# Mutational analysis of a minibinder against a DUF2442 domain-containing protein

Target, a DUF2442 domain-containing protein (possibly a single domain of it): MIPRIKSLSDRDDYKLEVLFDDGKKVLYDVMDDIKTLESFKDLVNIHGLWKQYSLDKSRTCVFWNDFIDLASDSIYEYGNPLA

Starting binder, 83 residues: HLSERELYERAKKAAEDLEYIIKNGDYKSKEAKEAAKEAEETIKEVRKLLKENPNQLPPIRKQLRKLIALLFSFYDKLEAINQ

Predicted complex (target, then binder):
Amino acid sequence: MIPRIKSLSDRDDYKLEVLFDDGKKVLYDVMDDIKTLESFKDLVNIHGLWKQYSLDKSRTCVFWNDFIDLASDSIYEYGNPLA
Amino acid sequence: HLSERELYERAKKAAEDLEYIIKNGDYKSKEAKEAAKEAEETIKEVRKLLKENPNQLPPIRKQLRKLIALLFSFYDKLEAINQ
Repeated sequence: MIPRIKSLSDRDDYKLEVLFDDGKKVLYDVMDDIKTLESFKDLVNIHGLWKQYSLDKSRTCVFWNDFIDLASDSIYEYGNPLA
Repeated sequence: HLSERELYERAKKAAEDLEYIIKNGDYKSKEAKEAAKEAEETIKEVRKLLKENPNQLPPIRKQLRKLIALLFSFYDKLEAINQ
């Protein structure tokens, strides 16, 4: 089953704090994606873009535009669990 | 082993079927259960393709987001009916 994001907030240094419907909470480091994916470099290079993320209607995708998105299952699996 | 085009068409069909079920409101029929099952299987296959092609293939990514949104809309309604 695809995990659904209950809430999310941006944090310093290109991190997202993400709470899932099942109660799991992670700190996801988007800088890893920025370093490896060309489209993600715009999050650093375009002033204001980083803060303009949206959660899609199903709460399974965080997106900044058509070229920069993160699937909820990637965040769930690769995010650092928070106590 | 479906190709990108075959998976796109499968995802489009699954979305059309779910839209029909949602519009007509019979969430417990055999047809509704089959549409939801087909949507889940299709999502799994498309996500596998996208893991192999990170941040590529915009048309199928958009179609996937639509399909996931419809599946969760269906499940939200079904849950409400069962309460």

The site on the target comprised its N-terminal loop (Met1, Ile2, Arg4), a loop bearing Asp56, Lys57, Ser58 and Thr60, and another bearing Asp66 and Phe67. Beside these lay strand residues Cys61, Phe63, Asp69 and Ala71, and helical residues Asp33 and Asp73.

All structures and binding changes were predicted computationally, and none was confirmed by measurement. Each variant was made by mutating the best binder so far, the incumbent, and was compared with it. The first incumbent was the starting design, which could not be placed reliably on the target.

## I68M and D76Q

Versus the incumbent, the I68M/D76Q variant was predicted to be the weaker binder. Both mutations lay in helix 3, one making a branched hydrophobic side chain more flexible and the other removing a negative charge. Neither design had a dependable binding mode, so contacts could not explain the difference.

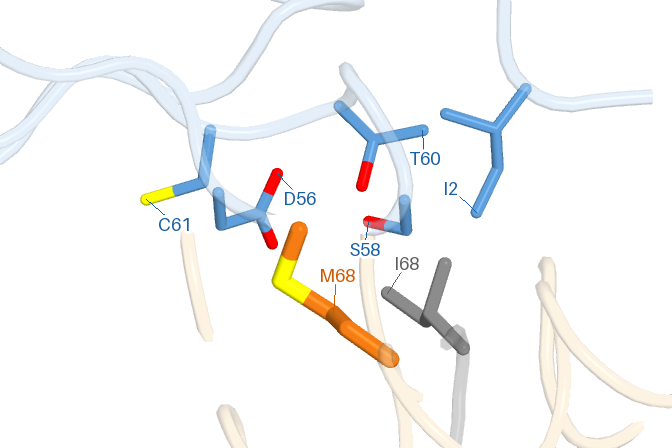
I68M near target Ile2, Asp56, Ser58 and Thr60, with the old side chain gray, the new one orange and target residues blue. Here and below, any dashes link polar atoms that lie close in one sampled model; a bond that most other predictions lack is treated as absent in the text.

## R61L and K62R

R61L with K62R loosened the binder's predicted hold on the target. Helix 3 lost one positive charge and exchanged a neighbouring amine for a guanidinium group. Placement remained uncertain, leaving no structural explanation, and the starting design was retained.

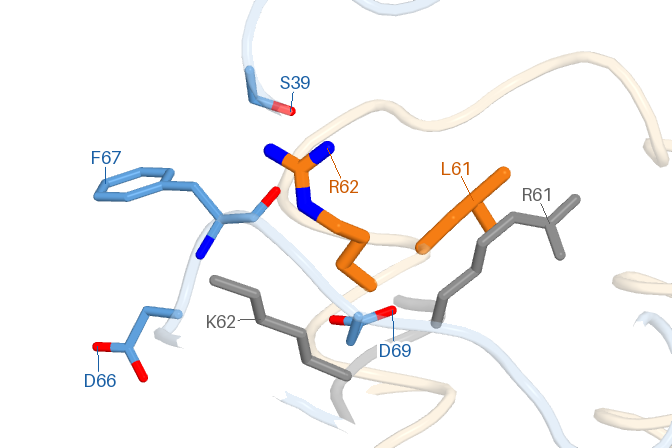
R61L and K62R near target Asp66, Phe67 and Asp69, with the old binder laid onto the new pose.

## P58T and I68A

The P58T/I68A change seemed to help predicted binding greatly, and this variant became the incumbent. A well-defined complex appeared, in which binder Thr58 rested against target Asp66, while binder Ala68 only grazed target Asp56, Ser58 and Thr60.

Shrinking residue 68 may have let helix 3 approach that loop, and replacing proline restored a backbone amide that may have steadied the helix. Their contributions were not separated.

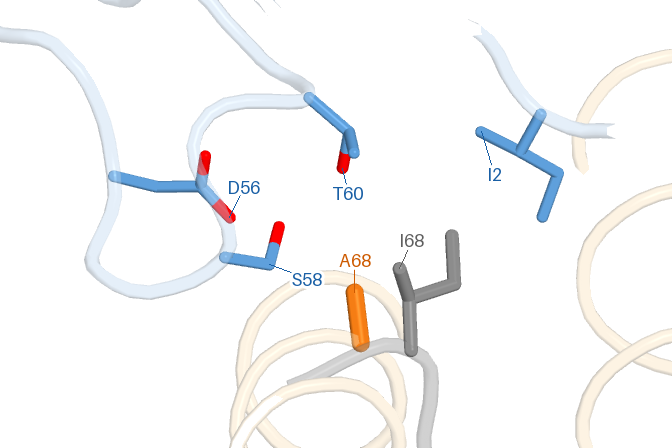
I68A beside target Ile2, Asp56, Ser58 and Thr60.

## R65I and A68D

The R65I/A68D variant was predicted to bind far more weakly than the incumbent and was discarded. In helix 3, binder Arg65 had lain against target Cys61 and Phe63 while forming salt bridges with target Asp66 and Asp69. Isoleucine could not supply that charge, and the new aspartate would have sat near target Asp56. Either could explain why the variant had no credible binding mode.

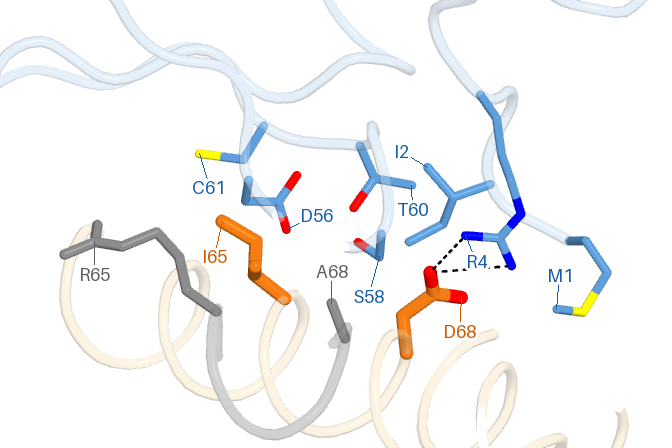
R65I and A68D with target Asp56, Ser58, Thr60 and Cys61.

## R47V and A69N

R47V with A69N left the modelled hold on the target much looser. From helix 2, binder Arg47 had hydrogen-bonded to target Thr60, including its backbone, and to target Ser72. It had also touched target Ala71 and paired with target Asp73. Valine lacked the reach and polarity for this network, although the asparagine might also have been unwelcome where binder Ala69 had brushed target Lys57 and Ser58. The new complex was too uncertain to distinguish these causes.

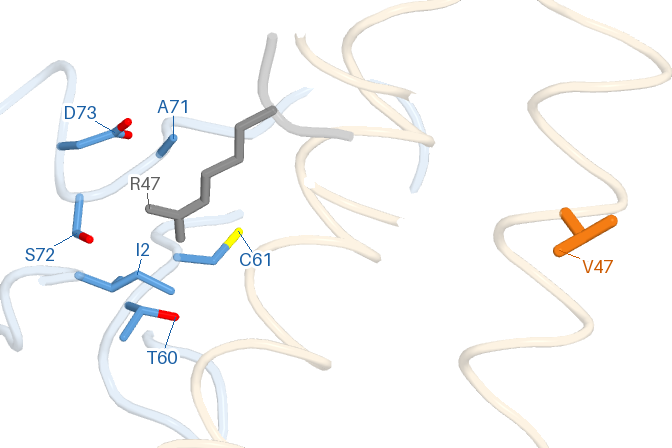
R47V near target Thr60, Ala71, Ser72 and Asp73, with the variant laid onto the earlier design's pose.

## I43Q, R61Y and F72I

The I43Q/R61Y/F72I change appeared to hurt predicted binding severely. Binder Ile43 in helix 2 and Phe72 in helix 3 had both contacted target Ile2, with the ring also meeting target Arg4, Ser58 and Thr60. Binder Arg61 had formed a salt bridge with target Asp69. The variant no longer docked convincingly, plausibly because it disturbed hydrophobic packing and charge pairing together.

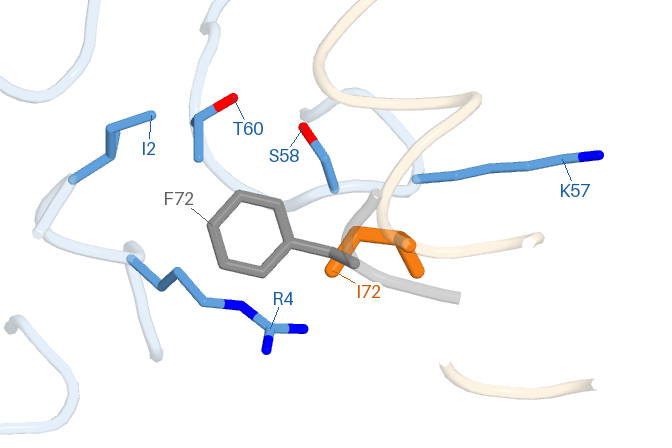
F72I among target Ile2, Arg4, Ser58 and Thr60.

## A68M and F72L

Relative to the incumbent, A68M/F72L was computed to be much the weaker binder. Both replacements were hydrophobic, yet no reliable complex remained, suggesting that shape mattered. Methionine may have crowded the target loop around Ser58 and Thr60, or leucine may have been a poor substitute for the flat ring against target Ile2 and Arg4.

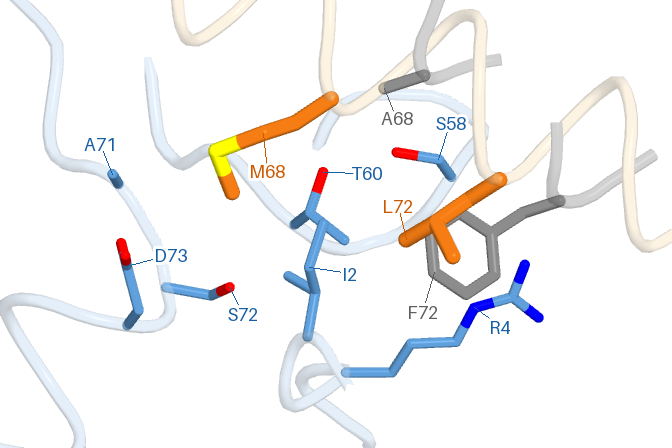
A68M and F72L with target Ile2, Arg4, Ser58 and Thr60.

## N55L, R65N and F72D

Together, N55L, R65N and F72D greatly slackened the predicted hold. Binder Asn55, in helix 3, had hydrogen-bonded to target Ser39 and to the backbone of target Glu38 and Ser39, which a leucine side chain could not do. The variant also gave up the charge of binder Arg65 and put a carboxylate where a ring had met target Ile2. Any of these might account for its ill-defined placement.

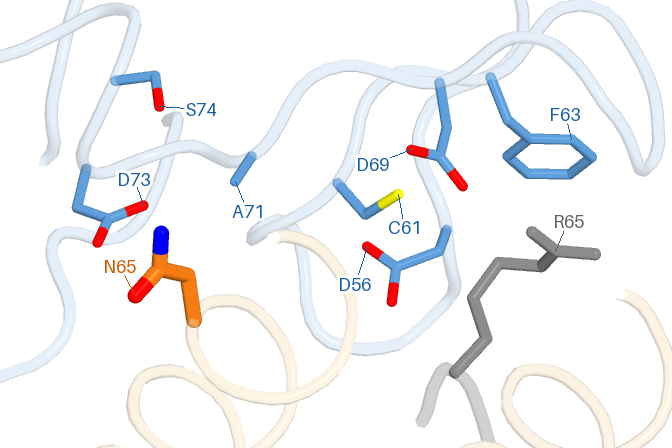
R65N near target Asp56, Cys61, Phe63 and Asp69, with the variant laid onto the earlier design's pose.

## N55R and F72Y

The N55R/F72Y change seemed very harmful to computed binding. Tyrosine kept the aromatic ring, but its hydroxyl may have lacked room or a partner near target Ile2 and Thr60. Arginine may equally have been too long to reproduce the hydrogen bonds around target Ser39. No trustworthy arrangement emerged to decide between them.

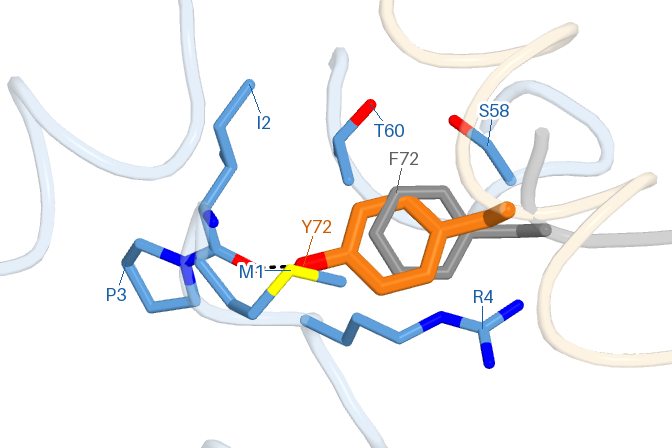
F72Y beside target Met1, Ile2, Arg4, Ser58 and Thr60.

## R47H, P54G and F72W

The R47H/P54G/F72W variant was expected to bind far less well than the incumbent, and its position on the target was unresolved. Histidine, short and mostly neutral, was unlikely to replace the arginine's bonds to target Thr60 and Asp73. Glycine removed the ring with which binder Pro54, in helix 3, had touched target Leu37, and tryptophan may have overfilled the space beside target Ile2.

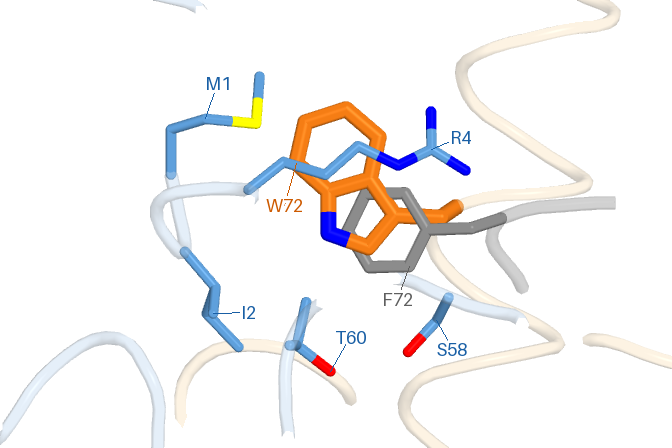
F72W beside target Ile2, Arg4, Ser58 and Thr60.

## E40L, R47E and N55S

E40L, R47E and N55S left the predicted grip much weaker. Binder Glu40, in helix 2, had lain against target Met1 and Ile2, and binder Asn55 had bonded near target Ser39. Reversing the charge at binder position 47 would have set a carboxylate beside target Asp73. Repulsion was therefore a plausible, though not isolated, reason that no dependable complex formed in the model.

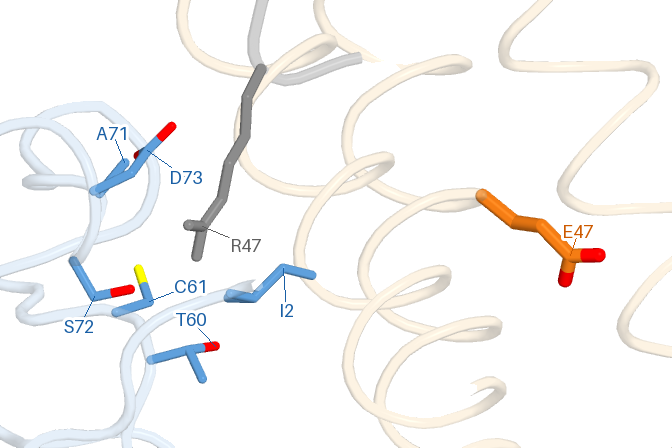
R47E near target Thr60, Ala71 and Asp73, with the variant laid onto the earlier design's pose.

## R47H, K62H and A68D

The R47H/K62H/A68D change was predicted to hurt considerably. Binder Lys62, in helix 3, had leaned on target Asp66 and formed a salt bridge with it. Replacing two basic residues with histidine while adding an aspartate probably suited this acidic surface poorly. The variant could not be placed with confidence, and P58T/I68A remained the incumbent.

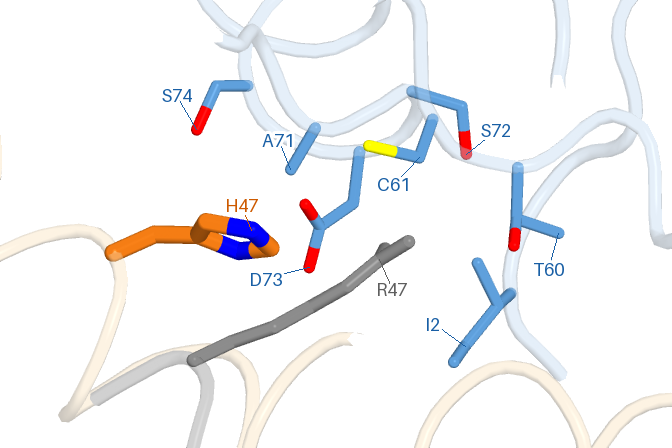
R47H beside target Thr60, Ala71, Ser72 and Asp73.

## A15Q and A69W

The A15Q/A69W variant was predicted to be the stronger binder and became the incumbent. Binder position 15, in helix 1, made no lasting target contact with either residue. Binder Trp69 packed against target Lys57, which alanine had scarcely reached. An indole suits both the aliphatic stem and the charge of lysine, making this a likely, though unisolated, source of the gain.

Elsewhere, binder Lys44 gained contact with target Ile2, and binder Arg65 with target Asp56. Binder Arg47 lost its bonds to target Ser72 and Asp73, so these were apparently dispensable.

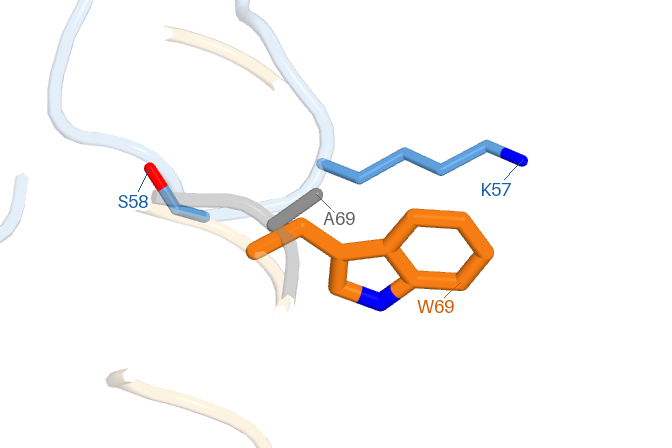
A69W beside target Lys57 and Ser58.

## E40Y, P54W and W69D

E40Y, P54W and W69D loosened the computed hold markedly, and the variant was set aside. In the new incumbent, binder Glu40 had hydrogen-bonded to the backbone of target Met1 and Ile2, and binder Pro54 had still touched target Leu37. Bulky aromatics may have disrupted both contacts. Aspartate, though opposite in charge to target Lys57, lacked the indole's packing surface. No clear binding mode survived.

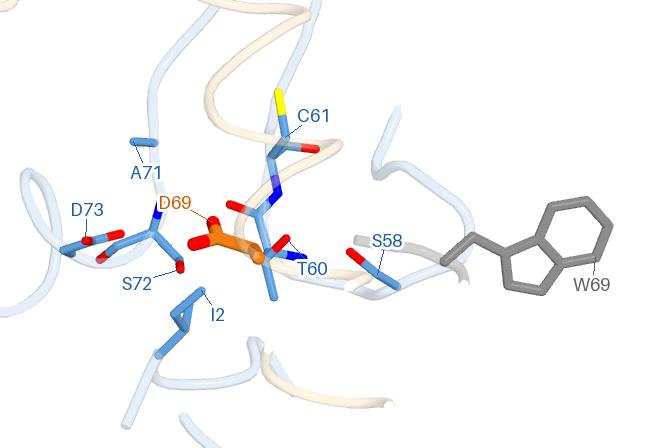
W69D with target Ile2, Ser58 and Thr60, the variant being laid onto the earlier design's pose.

## E4A, N55K and D76E

The E4A/N55K/D76E change seemed to help predicted binding, and it was carried forward. Binder position 4, in helix 1, had no persistent target contact before or after. Nor did binder position 55, whose earlier hydrogen bonds were already absent in the incumbent. In helix 3, binder Glu76 kept the aspartate's salt bridge with target Arg4.

Binder Arg47 gained packing against target Thr60, while binder Pro54 left target Leu37. The longer glutamate or the more positive net charge may have helped, but the contacts did not clearly explain the gain.

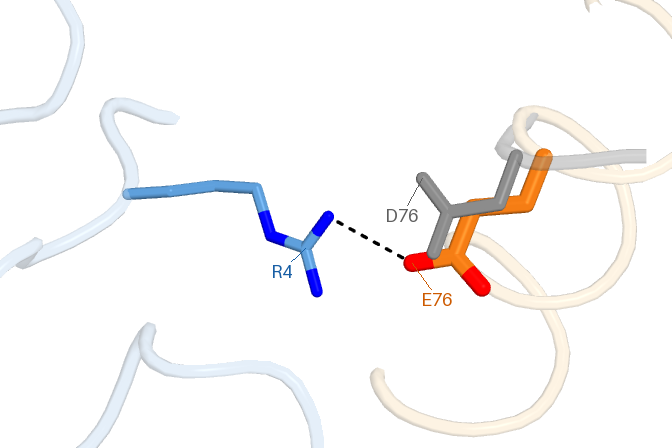
D76E beside target Arg4.

## A68N and W69Q

Versus the incumbent, A68N/W69Q was predicted to be a far weaker binder and was rejected. Asparagine added bulk where alanine had just cleared target Asp56, Ser58 and Thr60, and glutamine removed the ring lying against target Lys57. Crowding, lost packing or both could explain why the variant no longer settled on the target.

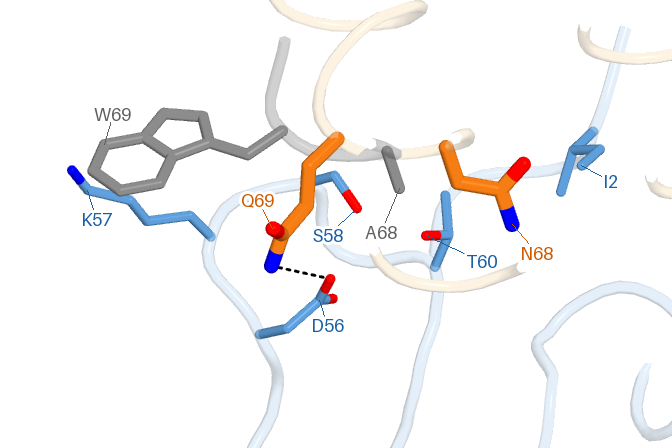
A68N and W69Q with target Asp56, Lys57, Ser58 and Thr60.

## The best design

The best design carried E4A, A15Q, N55K, P58T, I68A, A69W and D76E. It was predicted to bind far better than the starting design, through a confidently modelled interface on helices 2 and 3.

Final sequence: HLSARELYERAKKAQEDLEYIIKNGDYKSKEAKEAAKEAEETIKEVRKLLKENPKQLTPIRKQLRKLAWLLFSFYEKLEAINQ

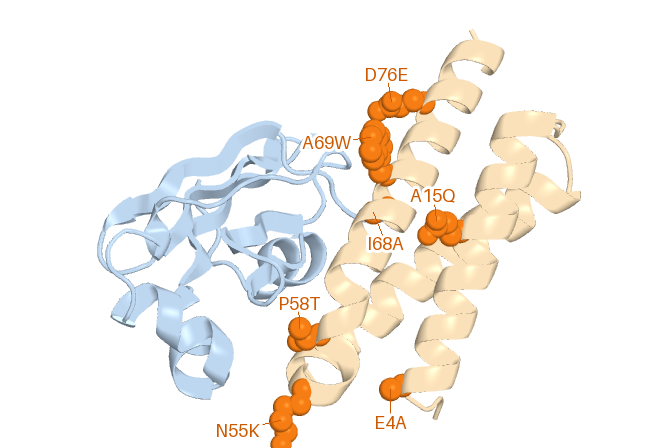
The final complex, with the target pale blue, the binder pale orange and side chains that differ from the start as orange spheres.

## What the predictions favored

Because mutations were always combined, these preferences remained inferences. Around the target's N-terminus, the predictions favored close packing: binder Glu40, Ile43, Lys44 and Phe72 gathered on target Ile2, and binder Tyr75 met target Met1. Binder Glu40 also hydrogen-bonded to the backbone of target Met1, and an acid at binder position 76 paired with target Arg4.

Facing the target's acidic residues, long basic side chains were favored. Binder Arg61, Lys62 and Arg65 engaged target Asp66 and Asp69, with binder Thr58 and Arg61 against target Phe67, while binder Lys51 paired with target Asp33. Binder Arg47 hydrogen-bonded to target Thr60 and packed against target Ala71.

At the target loop from Asp56 to Thr60, the models preferred a small alanine at binder position 68 and a broad tryptophan at 69. The binder changes to avoid, on these predictions, were anything larger than alanine at 68, polar residues at 69, loss of arginine at 47 or 65, and replacement of Phe72, even by another aromatic residue.